Student: What is the target here? I have its sequence and that of the starting binder, a nanobody.
Target sequence: MHEMGVTTEIVERVSDRLASAAPPGAKVAAVRLEIGRLSGYTAESVRGCFELAAAGTPLEGARLDVTEPAGHGTCRTCGHAVDVADPLATCPSCGGTDLMVQDGQQLRVLGVELAPDAPAANRAGSG
Starting binder: EVQLVESGGGVVQPGGSLRLSCVASRIISRINPKAWYRQTPGNQRDWLATILSDGITFYADSVKGRFTVSRDNAKNTVYLQMNSLRPEDTALYYCRDNKRDYWGQGTLVTVSS

A model of the two together, with the target as the first chain:
Amino acid sequence: MHEMGVTTEIVERVSDRLASAAPPGAKVAAVRLEIGRLSGYTAESVRGCFELAAAGTPLEGARLDVTEPAGHGTCRTCGHAVDVADPLATCPSCGGTDLMVQDGQQLRVLGVELAPDAPAANRAGSG
Amino acid sequence: EVQLVESGGGVVQPGGSLRLSCVASRIISRINPKAWYRQTPGNQRDWLATILSDGITFYADSVKGRFTVSRDNAKNTVYLQMNSLRPEDTALYYCRDNKRDYWGQGTLVTVSS
């Protein structure tokens, strides 16, 4: 399934960046993910894959916090800005179907929330 | 030679807000990951948040939902927007360049009624 491939890439990218972003040994509590409504993915399908893909990684057990924004487009018939929530959307101003879509197909990580550190990891002021 | 300069600290009441700034010198790459830490007397520095060059952010559990890190690469500046401040947020706040491991001098935030 293409959801598993994309989800595995997300887990790998977050895991790879974690070492430069956070203290050593950090574990992930949540990943904030943006799934555009025109992407072909859903939060439900990606969450199912995420649990499997995250196993054995620093993201194991992390929750996936998803937003699903509509795309931004322009009606080619009347020129008005249009929020495109699905591929069958029409222009609310004129009813036109010729929409130039500018975004809404993205699947990207917005941010990561880490789990609390172990007490020993927070104590070493002695250097 | 100072590589990072924090500013924006001060005294606020609980529930208040502050925005901290960290200006990096030109010898520090503007695309390097930058992080915010804080320290209370007698304790080591606690990591709070990191922002990567592409805008992806990482937050410690203690500040999620209240603090927002952002950057302006044109000004080589990183910000920490702190909302809903609590007395336990009282600390010296530091900016760090994670690639070069440079630290600023810190800016003091005091939250008290």
């Amino acid at each position: 399934m293409h959801e598993m491939g994309v989800t595995t890439e997300i887990v790998e990218r977050v895991s790879d960046r974690l070492a430069s972003a956070a203290p050593p040994g950090a574990k992930v509590a949540a990943v904030r993910l943006e799934i555009g409504r025109l992407s072909g993915y859903t939060a439900e399908s990606v969450r199912g894959c995420f649990e499997l893909a995250a196993a054995g990684t620093p993201l194991e057990g992390a929750r996936l916090d998803v937003t699903e924004p509509a795309g931004h487009g322009t009606c080619r018939t009347c020129g008005h800005a249009v929020d495109v929530a699905d591929p069958l959307a029409t222009c609310p101003s004129c009813g036109g179907t010729d929409l130039m879509v500018q975004d809404g197909q993205q699947l990207r990580v917005l941010g990561v929330e880490l789990a609390p550190d172990a007490p020993a990891a927070n104590r070493a002021g002695s250097g | 030679e100072v590589q990072l300069v924090e500013s924006g600290g001060g005294v606020v009441q609980p529930g208040g807000s502050l925005r901290l700034s960290c200006v990096a010198s030109r010898i520090i790459s503007r695309i390097n990951p930058k992080a915010w830490y804080r320290q209370t007397p007698g304790n080591q520095r606690d990591w709070l948040a990191t922002i990567l060059s592409d805008g992806i952010t990482f937050y410690a559990d203690s500040v999620k939902g209240r603090f927002t890190v952002s950057r302006d690469n044109a000004k080589n500046t990183v910000y920490l927007q702190m909302n809903s401040l609590r007395p336990e947020d009282t600390a010296l706040y530091y900016c760090r360049d994670n690639k070069r491991d440079y630290w600023g001098q810190g800016t003091l935030v005091t939250v008290s009624s």

Tutor: The target is the hydrogenase maturation factor HypA from Frankiaceae, perhaps only one domain of it. HypA proteins help supply nickel to hydrogenase enzymes. Every pose and every verdict we discuss is a structure prediction model's opinion of the interface; nothing has been measured at the bench. Residues are numbered sequentially along each chain, not by an antibody scheme.

Student: What does the binding site look like?

Tutor: On the target, one helix offers R13, V14, R17, L18, S20 and A21, and a strand offers V109 to L114. R32 sits on another strand, and loops add A22, P23, A115, P116 and R123. So it is a greasy surface dotted with positive charges. The starting nanobody meets it mainly through CDR2. The binder's F58 nestles among R17, L18, A21 and V112, D54 forms a salt bridge with R17, and the backbones of positions 57 and 59 hydrogen-bond to the target's strand. Framework residue W47 covers A22, P23 and L114, while N98 in CDR3 reaches the backbone of S20. The starting design is our first reference, and each edit is judged against the reference of the moment.

Student: Start with T57Y, in CDR2. T57 holds the target's L110 and V112 through backbone hydrogen bonds. Does T57Y make this binder stickier to the target?

Tutor: Yes, stickier, by prediction, and plainly so. The backbone bonds remain, while Y57 also hydrogen-bonds to R32 and lies against L110. Nearby, F58 now reaches V14 and Y59 reaches R32. The likely reason is size: tyrosine covers more of the target than threonine can. T57Y is carried into the reference.

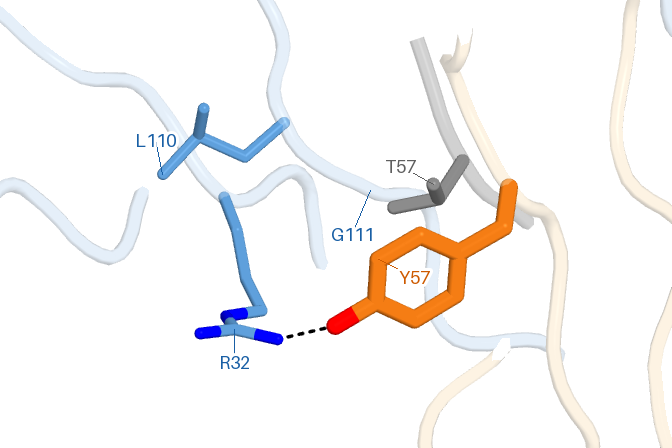
Close-up of T57Y, with the old side chain in gray, the new one in orange and the target's R32, L110 and G111 in blue. In every panel, a dashed line is a polar contact in that particular model; only those that persist from model to model count as bonds in the text.

Student: Next is R100P, in CDR3. R100 has no steady contact with the target. For binding, is the R100P variant an upgrade or a downgrade?

Tutor: A downgrade, and a large one in the model's view. It no longer settles on a placement it trusts, so there are no new contacts to read. Since R100 wasn't holding the target, the loss may come from proline's stiffness disturbing the loop. The reference keeps R100.

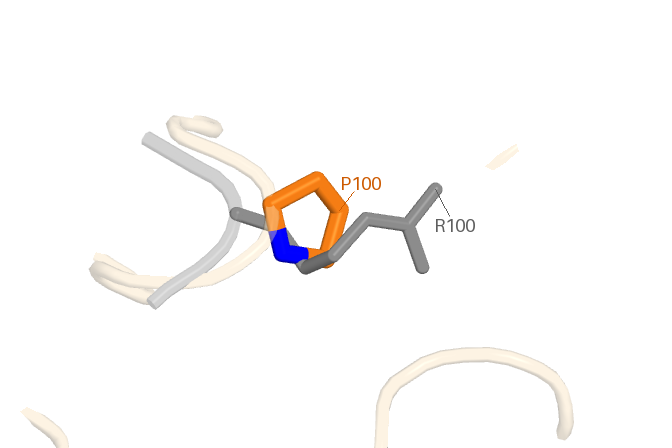
Close-up of R100P, with the variant laid onto the earlier design's pose and no target residue close enough to be drawn.

Student: Now Y59S, in CDR2. In the reference, the Y59 side chain lies against the target's R32, G111, V112 and E113, and its backbone bonds to V112 and L114. Is the interaction likely to be reinforced by Y59S?

Tutor: No, likely left as is: the predicted change is negligible. S59 keeps the backbone bonds but loses the side-chain contacts. The pose shifts, K64 lets go of E113, and the backbone of G65 picks up a hydrogen bond to R32. That new bond may offset some of what is lost. The edit isn't adopted.

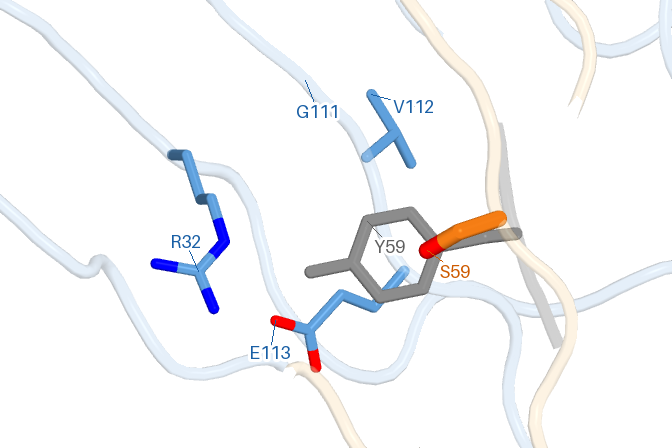
Close-up of Y59S, with the target's R32, G111, V112 and E113 drawn.

Student: Same position, milder edit: Y59F, which removes only the hydroxyl. In what direction, if any, would it move binding?

Tutor: No direction; it is predicted to stay put. F59 still lies against R32, V112 and E113 and keeps both backbone bonds, though F58 loses its touch on V14. The ring survives, so the hydroxyl probably matters little. Y59 stays in the reference.

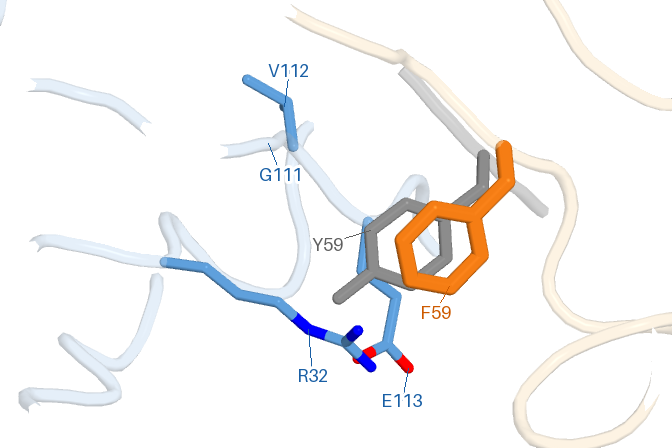
Close-up of Y59F, with the target's R32, G111, V112 and E113 drawn.

Student: Back to position 57, with Y57R. Y57 bonds to R32, rests on L110 and holds the strand through its backbone. Does Y57R make the binder stickier?

Tutor: No, less sticky, according to the model. R57 keeps only the backbone bonds. F58 loses contact with V14 and R17, and Y59 with R32, although W47 gains a hydrogen bond to the backbone of A21. A likely reason is charge: arginine brings a second positive group near the target's R32. Y57 stays.

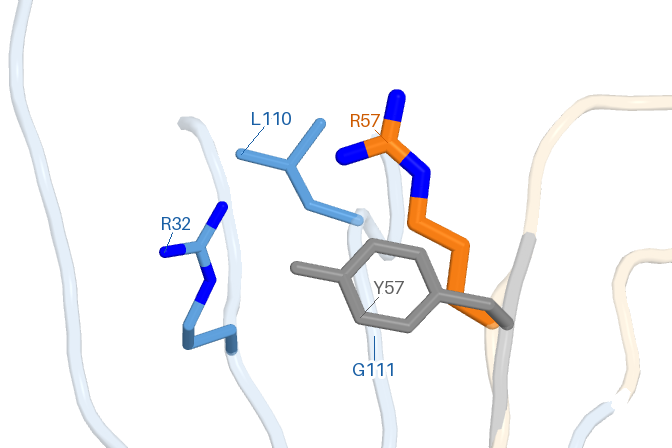
Close-up of Y57R, with the target's R32, L110 and G111 drawn.

Student: Then L52D, also in CDR2. L52 lies against the target's R17. Is this variant an upgrade or a downgrade?

Tutor: An upgrade, and a plain one as modelled. D52 forms a salt bridge with R17, and framework residue D46 forms one with R123. In exchange, F58 loses V14, and the Y59 side chain loses R32 and V112. Opposite charges probably explain the gain: aspartate suits an arginine better than leucine does. The reference now carries T57Y/L52D.

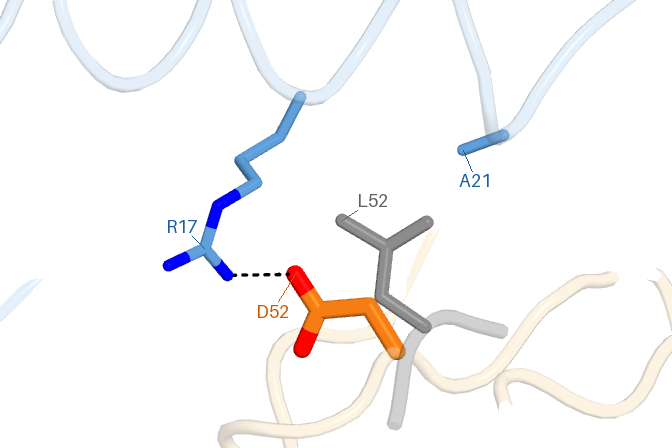
Close-up of L52D, with the target's R17 and A21 drawn.

Student: On that new reference, take I56R. I56, in CDR2, sits against V109. Is the interaction likely to be reinforced?

Tutor: No, likely undermined, and badly. The model finds no placement it trusts, so R56 has no contacts to report. The edit swaps a greasy side chain for a charged one beside greasy V109, which is a plausible cause. I56 stays.

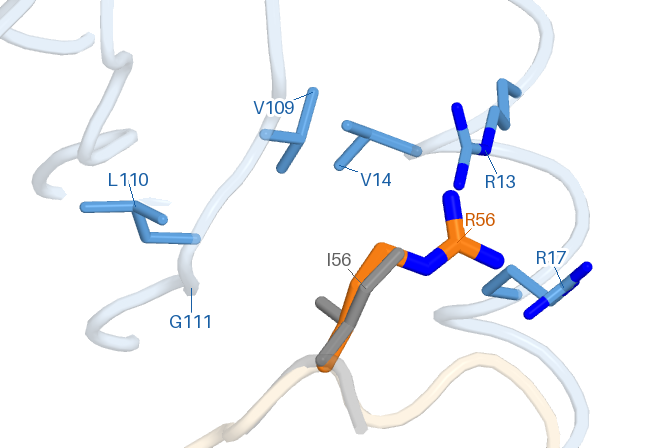
Close-up of I56R, with the variant laid onto the earlier design's pose and the target's R13, V14, R17, V109, L110 and G111 drawn.

Student: Next door is G55R. G55 only grazes L110. In what direction would this edit move binding?

Tutor: Downward, by prediction. R55 also does no more than graze L110, and the D46 salt bridge with R123 disappears. Perhaps this spot simply has little room for anything much larger than glycine. G55 is kept.

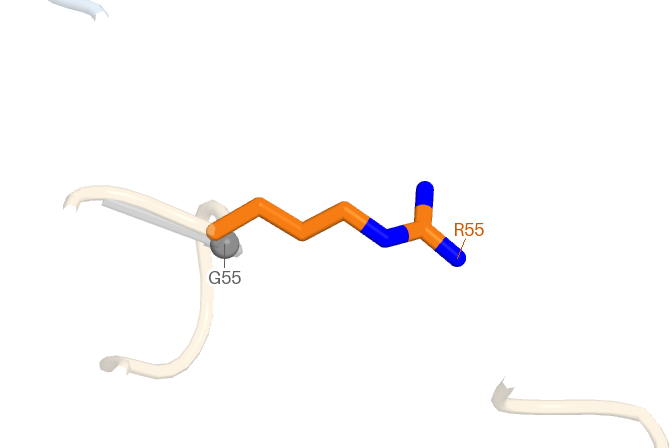
Close-up of G55R, with no target residue close enough to be drawn.

Student: Position 57 again, this time Y57I. In the current reference, Y57 lies on L110 and G111 and keeps its backbone bonds to L110 and V112. Does isoleucine make the binder stickier?

Tutor: No, about equally sticky, as far as the model can tell. I57 keeps the backbone bonds without the steady side-chain contacts, while S53 gains a hydrogen bond to R17. That gain may help balance the loss. The reference keeps Y57.

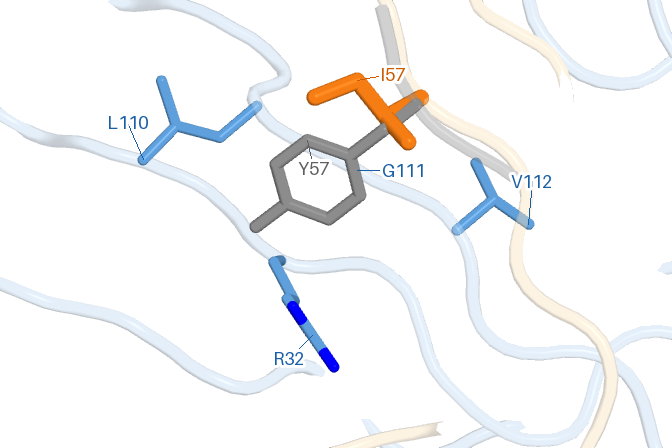
Close-up of Y57I, with the target's R32, L110, G111 and V112 drawn.

Student: What about F58H, in the middle of CDR2? F58 touches R17, L18, A21 and V112. Upgrade or downgrade?

Tutor: A downgrade, with a large predicted drop. The binder lands in a different pose, where H58 touches A81, outside the original site. Histidine also has a ring, but a more polar one, which probably suits this greasy patch poorly. F58 stays.

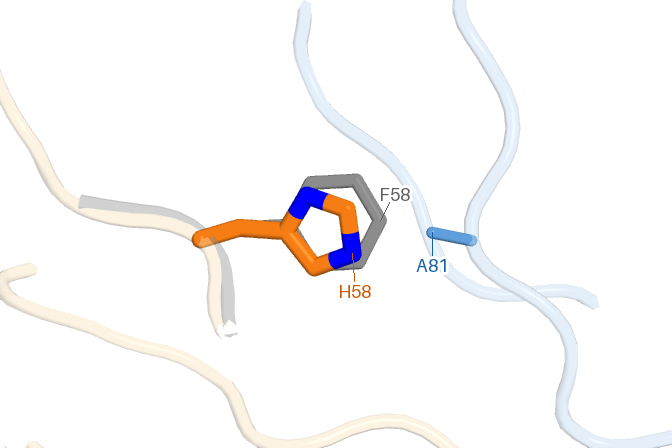
Close-up of F58H, with the old binder laid onto the new pose and the target's A81 drawn.

Student: Then keep it greasy with F58V, replacing the same four contacts. Is the interaction likely to be reinforced?

Tutor: No, likely undermined, again by a wide margin. No trustworthy placement emerges, so V58's contacts can't be read. Valine is greasy but much smaller, and probably fills too little of the space that phenylalanine occupies. The reference is unchanged.

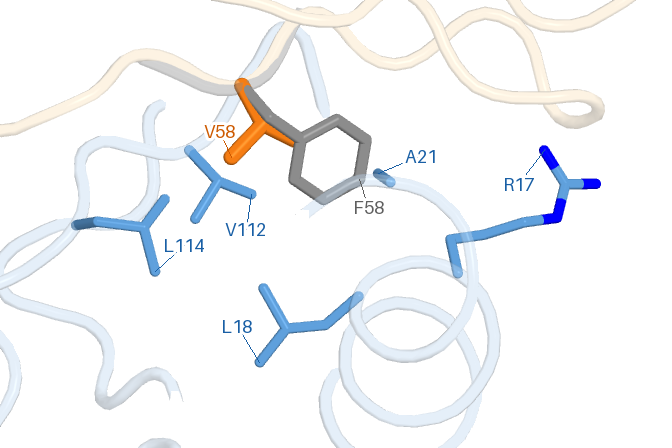
Close-up of F58V, with the variant laid onto the earlier design's pose and the target's R17, L18, A21, V112 and L114 drawn.

Student: Now a charged residue in CDR2, with D54G. D54 forms salt bridges with the target's R13 and R17. Which way does binding move?

Tutor: Downward, the model predicts. G54 merely brushes R17, and the D46 salt bridge with R123 goes too. Losing a negative charge that faces two arginines is the likely reason. D54 stays.

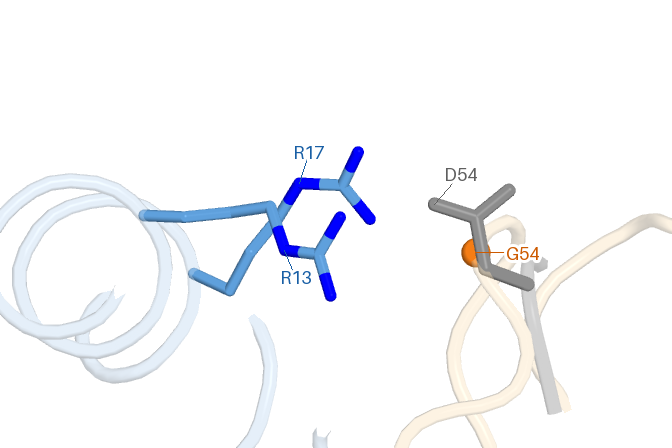
Close-up of D54G, with the target's R13 and R17 drawn.

Student: And D52N? D52 has the salt bridge with R17, and asparagine is nearly the same shape. Does it make the binder stickier?

Tutor: No, much less sticky in the prediction. The model can't place N52 with confidence. Asparagine has no charge to pair with R17, which fits a loss. It doesn't fully explain one this large, because uncharged L52 was placed confidently earlier. D52 remains.

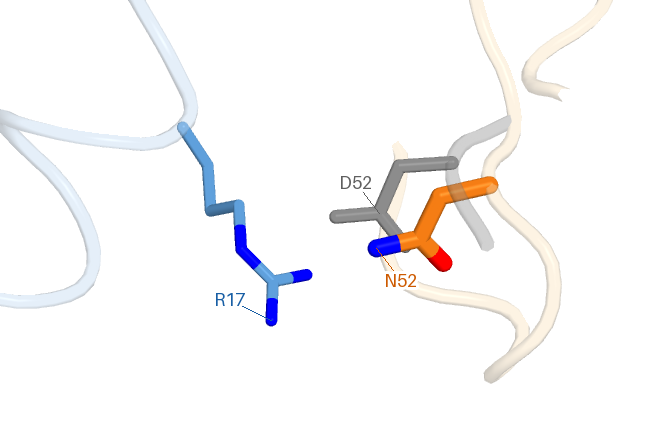
Close-up of D52N, with the variant laid onto the earlier design's pose and the target's R17 drawn.

Student: Try G55Y, then, where G55 just grazes L110. An upgrade or a downgrade?

Tutor: A downgrade, and a severe one as computed. There is no dependable pose and so no new contact to describe. Tyrosine is bulky but uncharged, so together with G55R this points to size as the likelier problem. G55 stays.

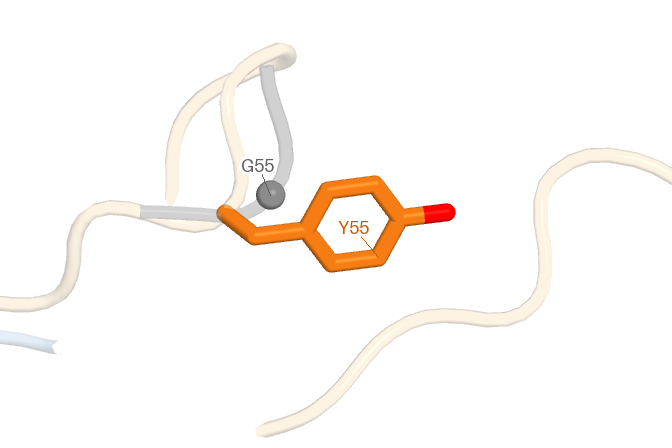
Close-up of G55Y, with no target residue close enough to be drawn.

Student: If R17 likes aspartate, consider S53D. S53, in CDR2, has only a marginal contact with R17. Is the interaction likely to be reinforced?

Tutor: No, likely undermined. D53 does form a salt bridge with R17, yet the pose shifts and D46 loses R123. R17 already has D52 and D54 beside it, so a third negative charge may add more crowding and repulsion than benefit. S53 is retained.

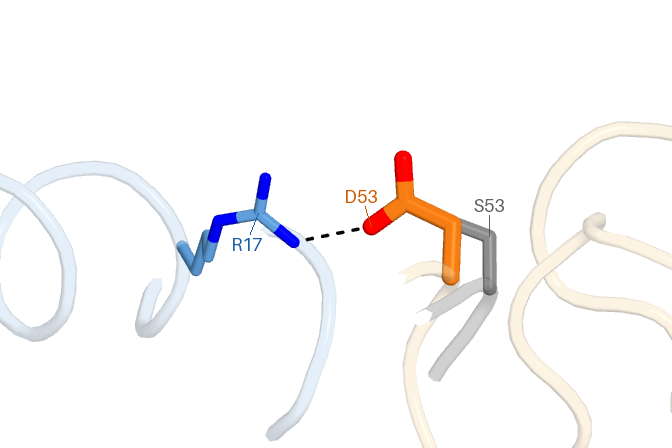
Close-up of S53D, with the target's R17 drawn.

Student: Position 59 again, with Y59M. In the present reference, Y59 has only its backbone bonds to V112 and L114 as steady contacts. In what direction does binding move?

Tutor: Upward, plainly, by prediction. M59 keeps the same two backbone bonds, and no new contact appears, so the contacts don't explain the gain. Y59M is carried forward, making the reference T57Y/L52D/Y59M.

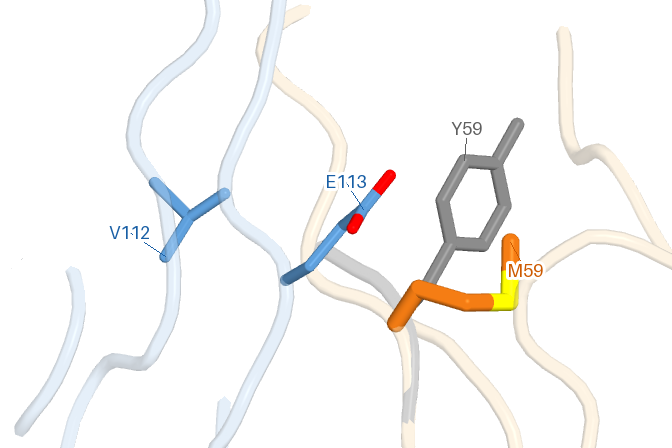
Close-up of Y59M, with the target's V112 and E113 drawn.

Student: On that reference, S53W puts a large ring where S53 barely meets R17. Stickier?

Tutor: No, about equally sticky, in the model's estimate. W53 has no more than a glancing contact with R17 either. D52 now also lies against R17, while K64 comes close to the target's R63, a pairing of like charges. The extra bulk seems to be tolerated without being used. S53 stays.

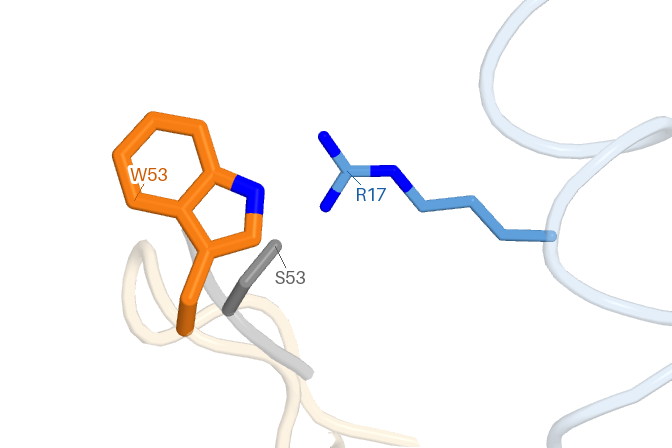
Close-up of S53W, with the target's R17 drawn.

Student: One more at position 58: F58M, long and greasy, in place of the ring that meets R17, L18, A21 and V112. Upgrade or downgrade?

Tutor: A downgrade, and a large one by prediction. M58 still reaches R17, L18 and V112 but not A21. W47 loses A22, I56 moves onto R17, and K64 nears R63. Greasiness alone doesn't seem to be enough; the flat aromatic ring probably matters too. F58 stays.

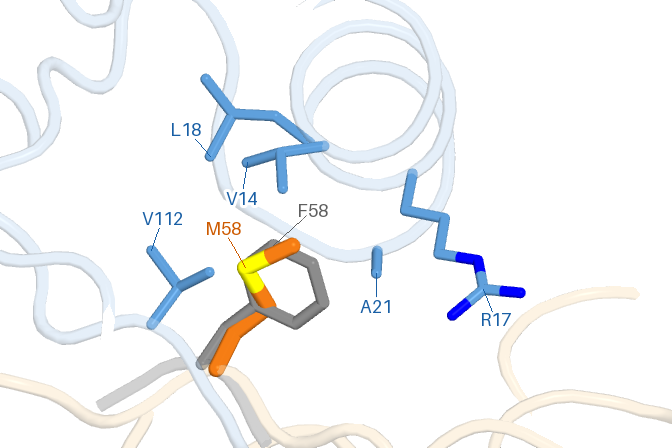
Close-up of F58M, with the target's V14, R17, L18, A21 and V112 drawn.

Student: And I31L, in CDR1, where I31 has no steady contact with the target. Is the interaction likely to be reinforced?

Tutor: No, likely left as is. L31 has no steady contact either, and the only change noted is K64 coming near R63. Two similar greasy residues away from the interface would be expected to behave alike. I31 stays.

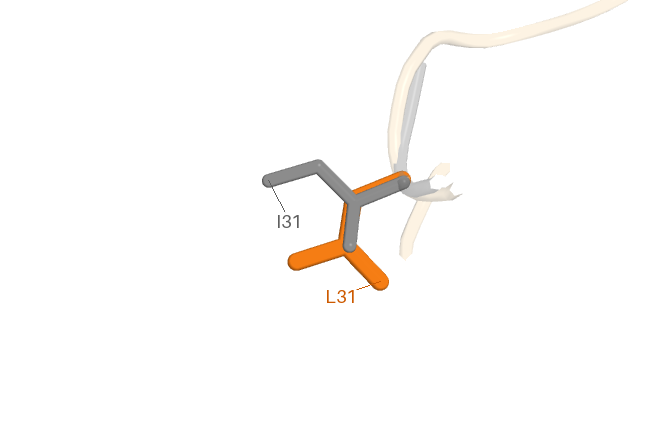
Close-up of I31L, with no target residue close enough to be drawn.

Student: So which design finishes on top?

Tutor: The one with T57Y/L52D/Y59M. It is predicted to be far better than the starting nanobody, with a confidently modelled interface.
Final binder: EVQLVESGGGVVQPGGSLRLSCVASRIISRINPKAWYRQTPGNQRDWLATIDSDGIYFMADSVKGRFTVSRDNAKNTVYLQMNSLRPEDTALYYCRDNKRDYWGQGTLVTVSS

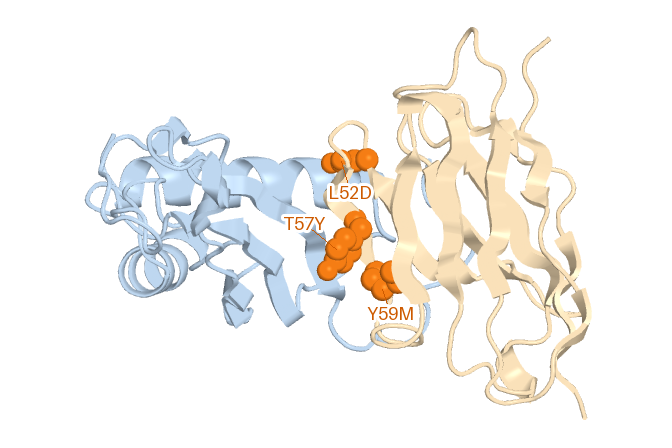
The whole final complex, with the target in pale blue, the binder in pale orange and the side chains that differ from the start shown as orange spheres.

Student: What, then, does this target want from a binder?

Tutor: The predictions favor a CDR2 that lies along the target's strand and helix. Position 58 is the clearest case: they favor phenylalanine among R17, L18, A21 and V112, and histidine, valine and methionine all fall far behind. Position 56 favors a greasy residue against V109, and arginine fails there.

Student: And the charges?

Tutor: The target's arginines call for negative partners, in moderation. Aspartate is favored at 52 and 54, facing R17, but a third one at 53 is predicted to hurt. Positive charge did poorly at 55, 56 and 57, though at 55 size seems the larger issue, since tyrosine fares even worse than arginine. Glycine is the safe choice there.

Student: That leaves 57 and 59.

Tutor: Both grip the strand through their backbones, so their side chains have more freedom. At 57, tyrosine beats threonine, isoleucine matches tyrosine, and arginine is worse, which favors something bulky and uncharged. At 59, methionine is preferred for reasons the contacts don't show. Serine and phenylalanine only matched tyrosine there, but they were tried before L52D came in, so the comparison is indirect. Away from the contacts, avoid proline at 100 in CDR3. W47, T50 and D61 also touch the target in the final model, but no edit tested them, so their importance remains open.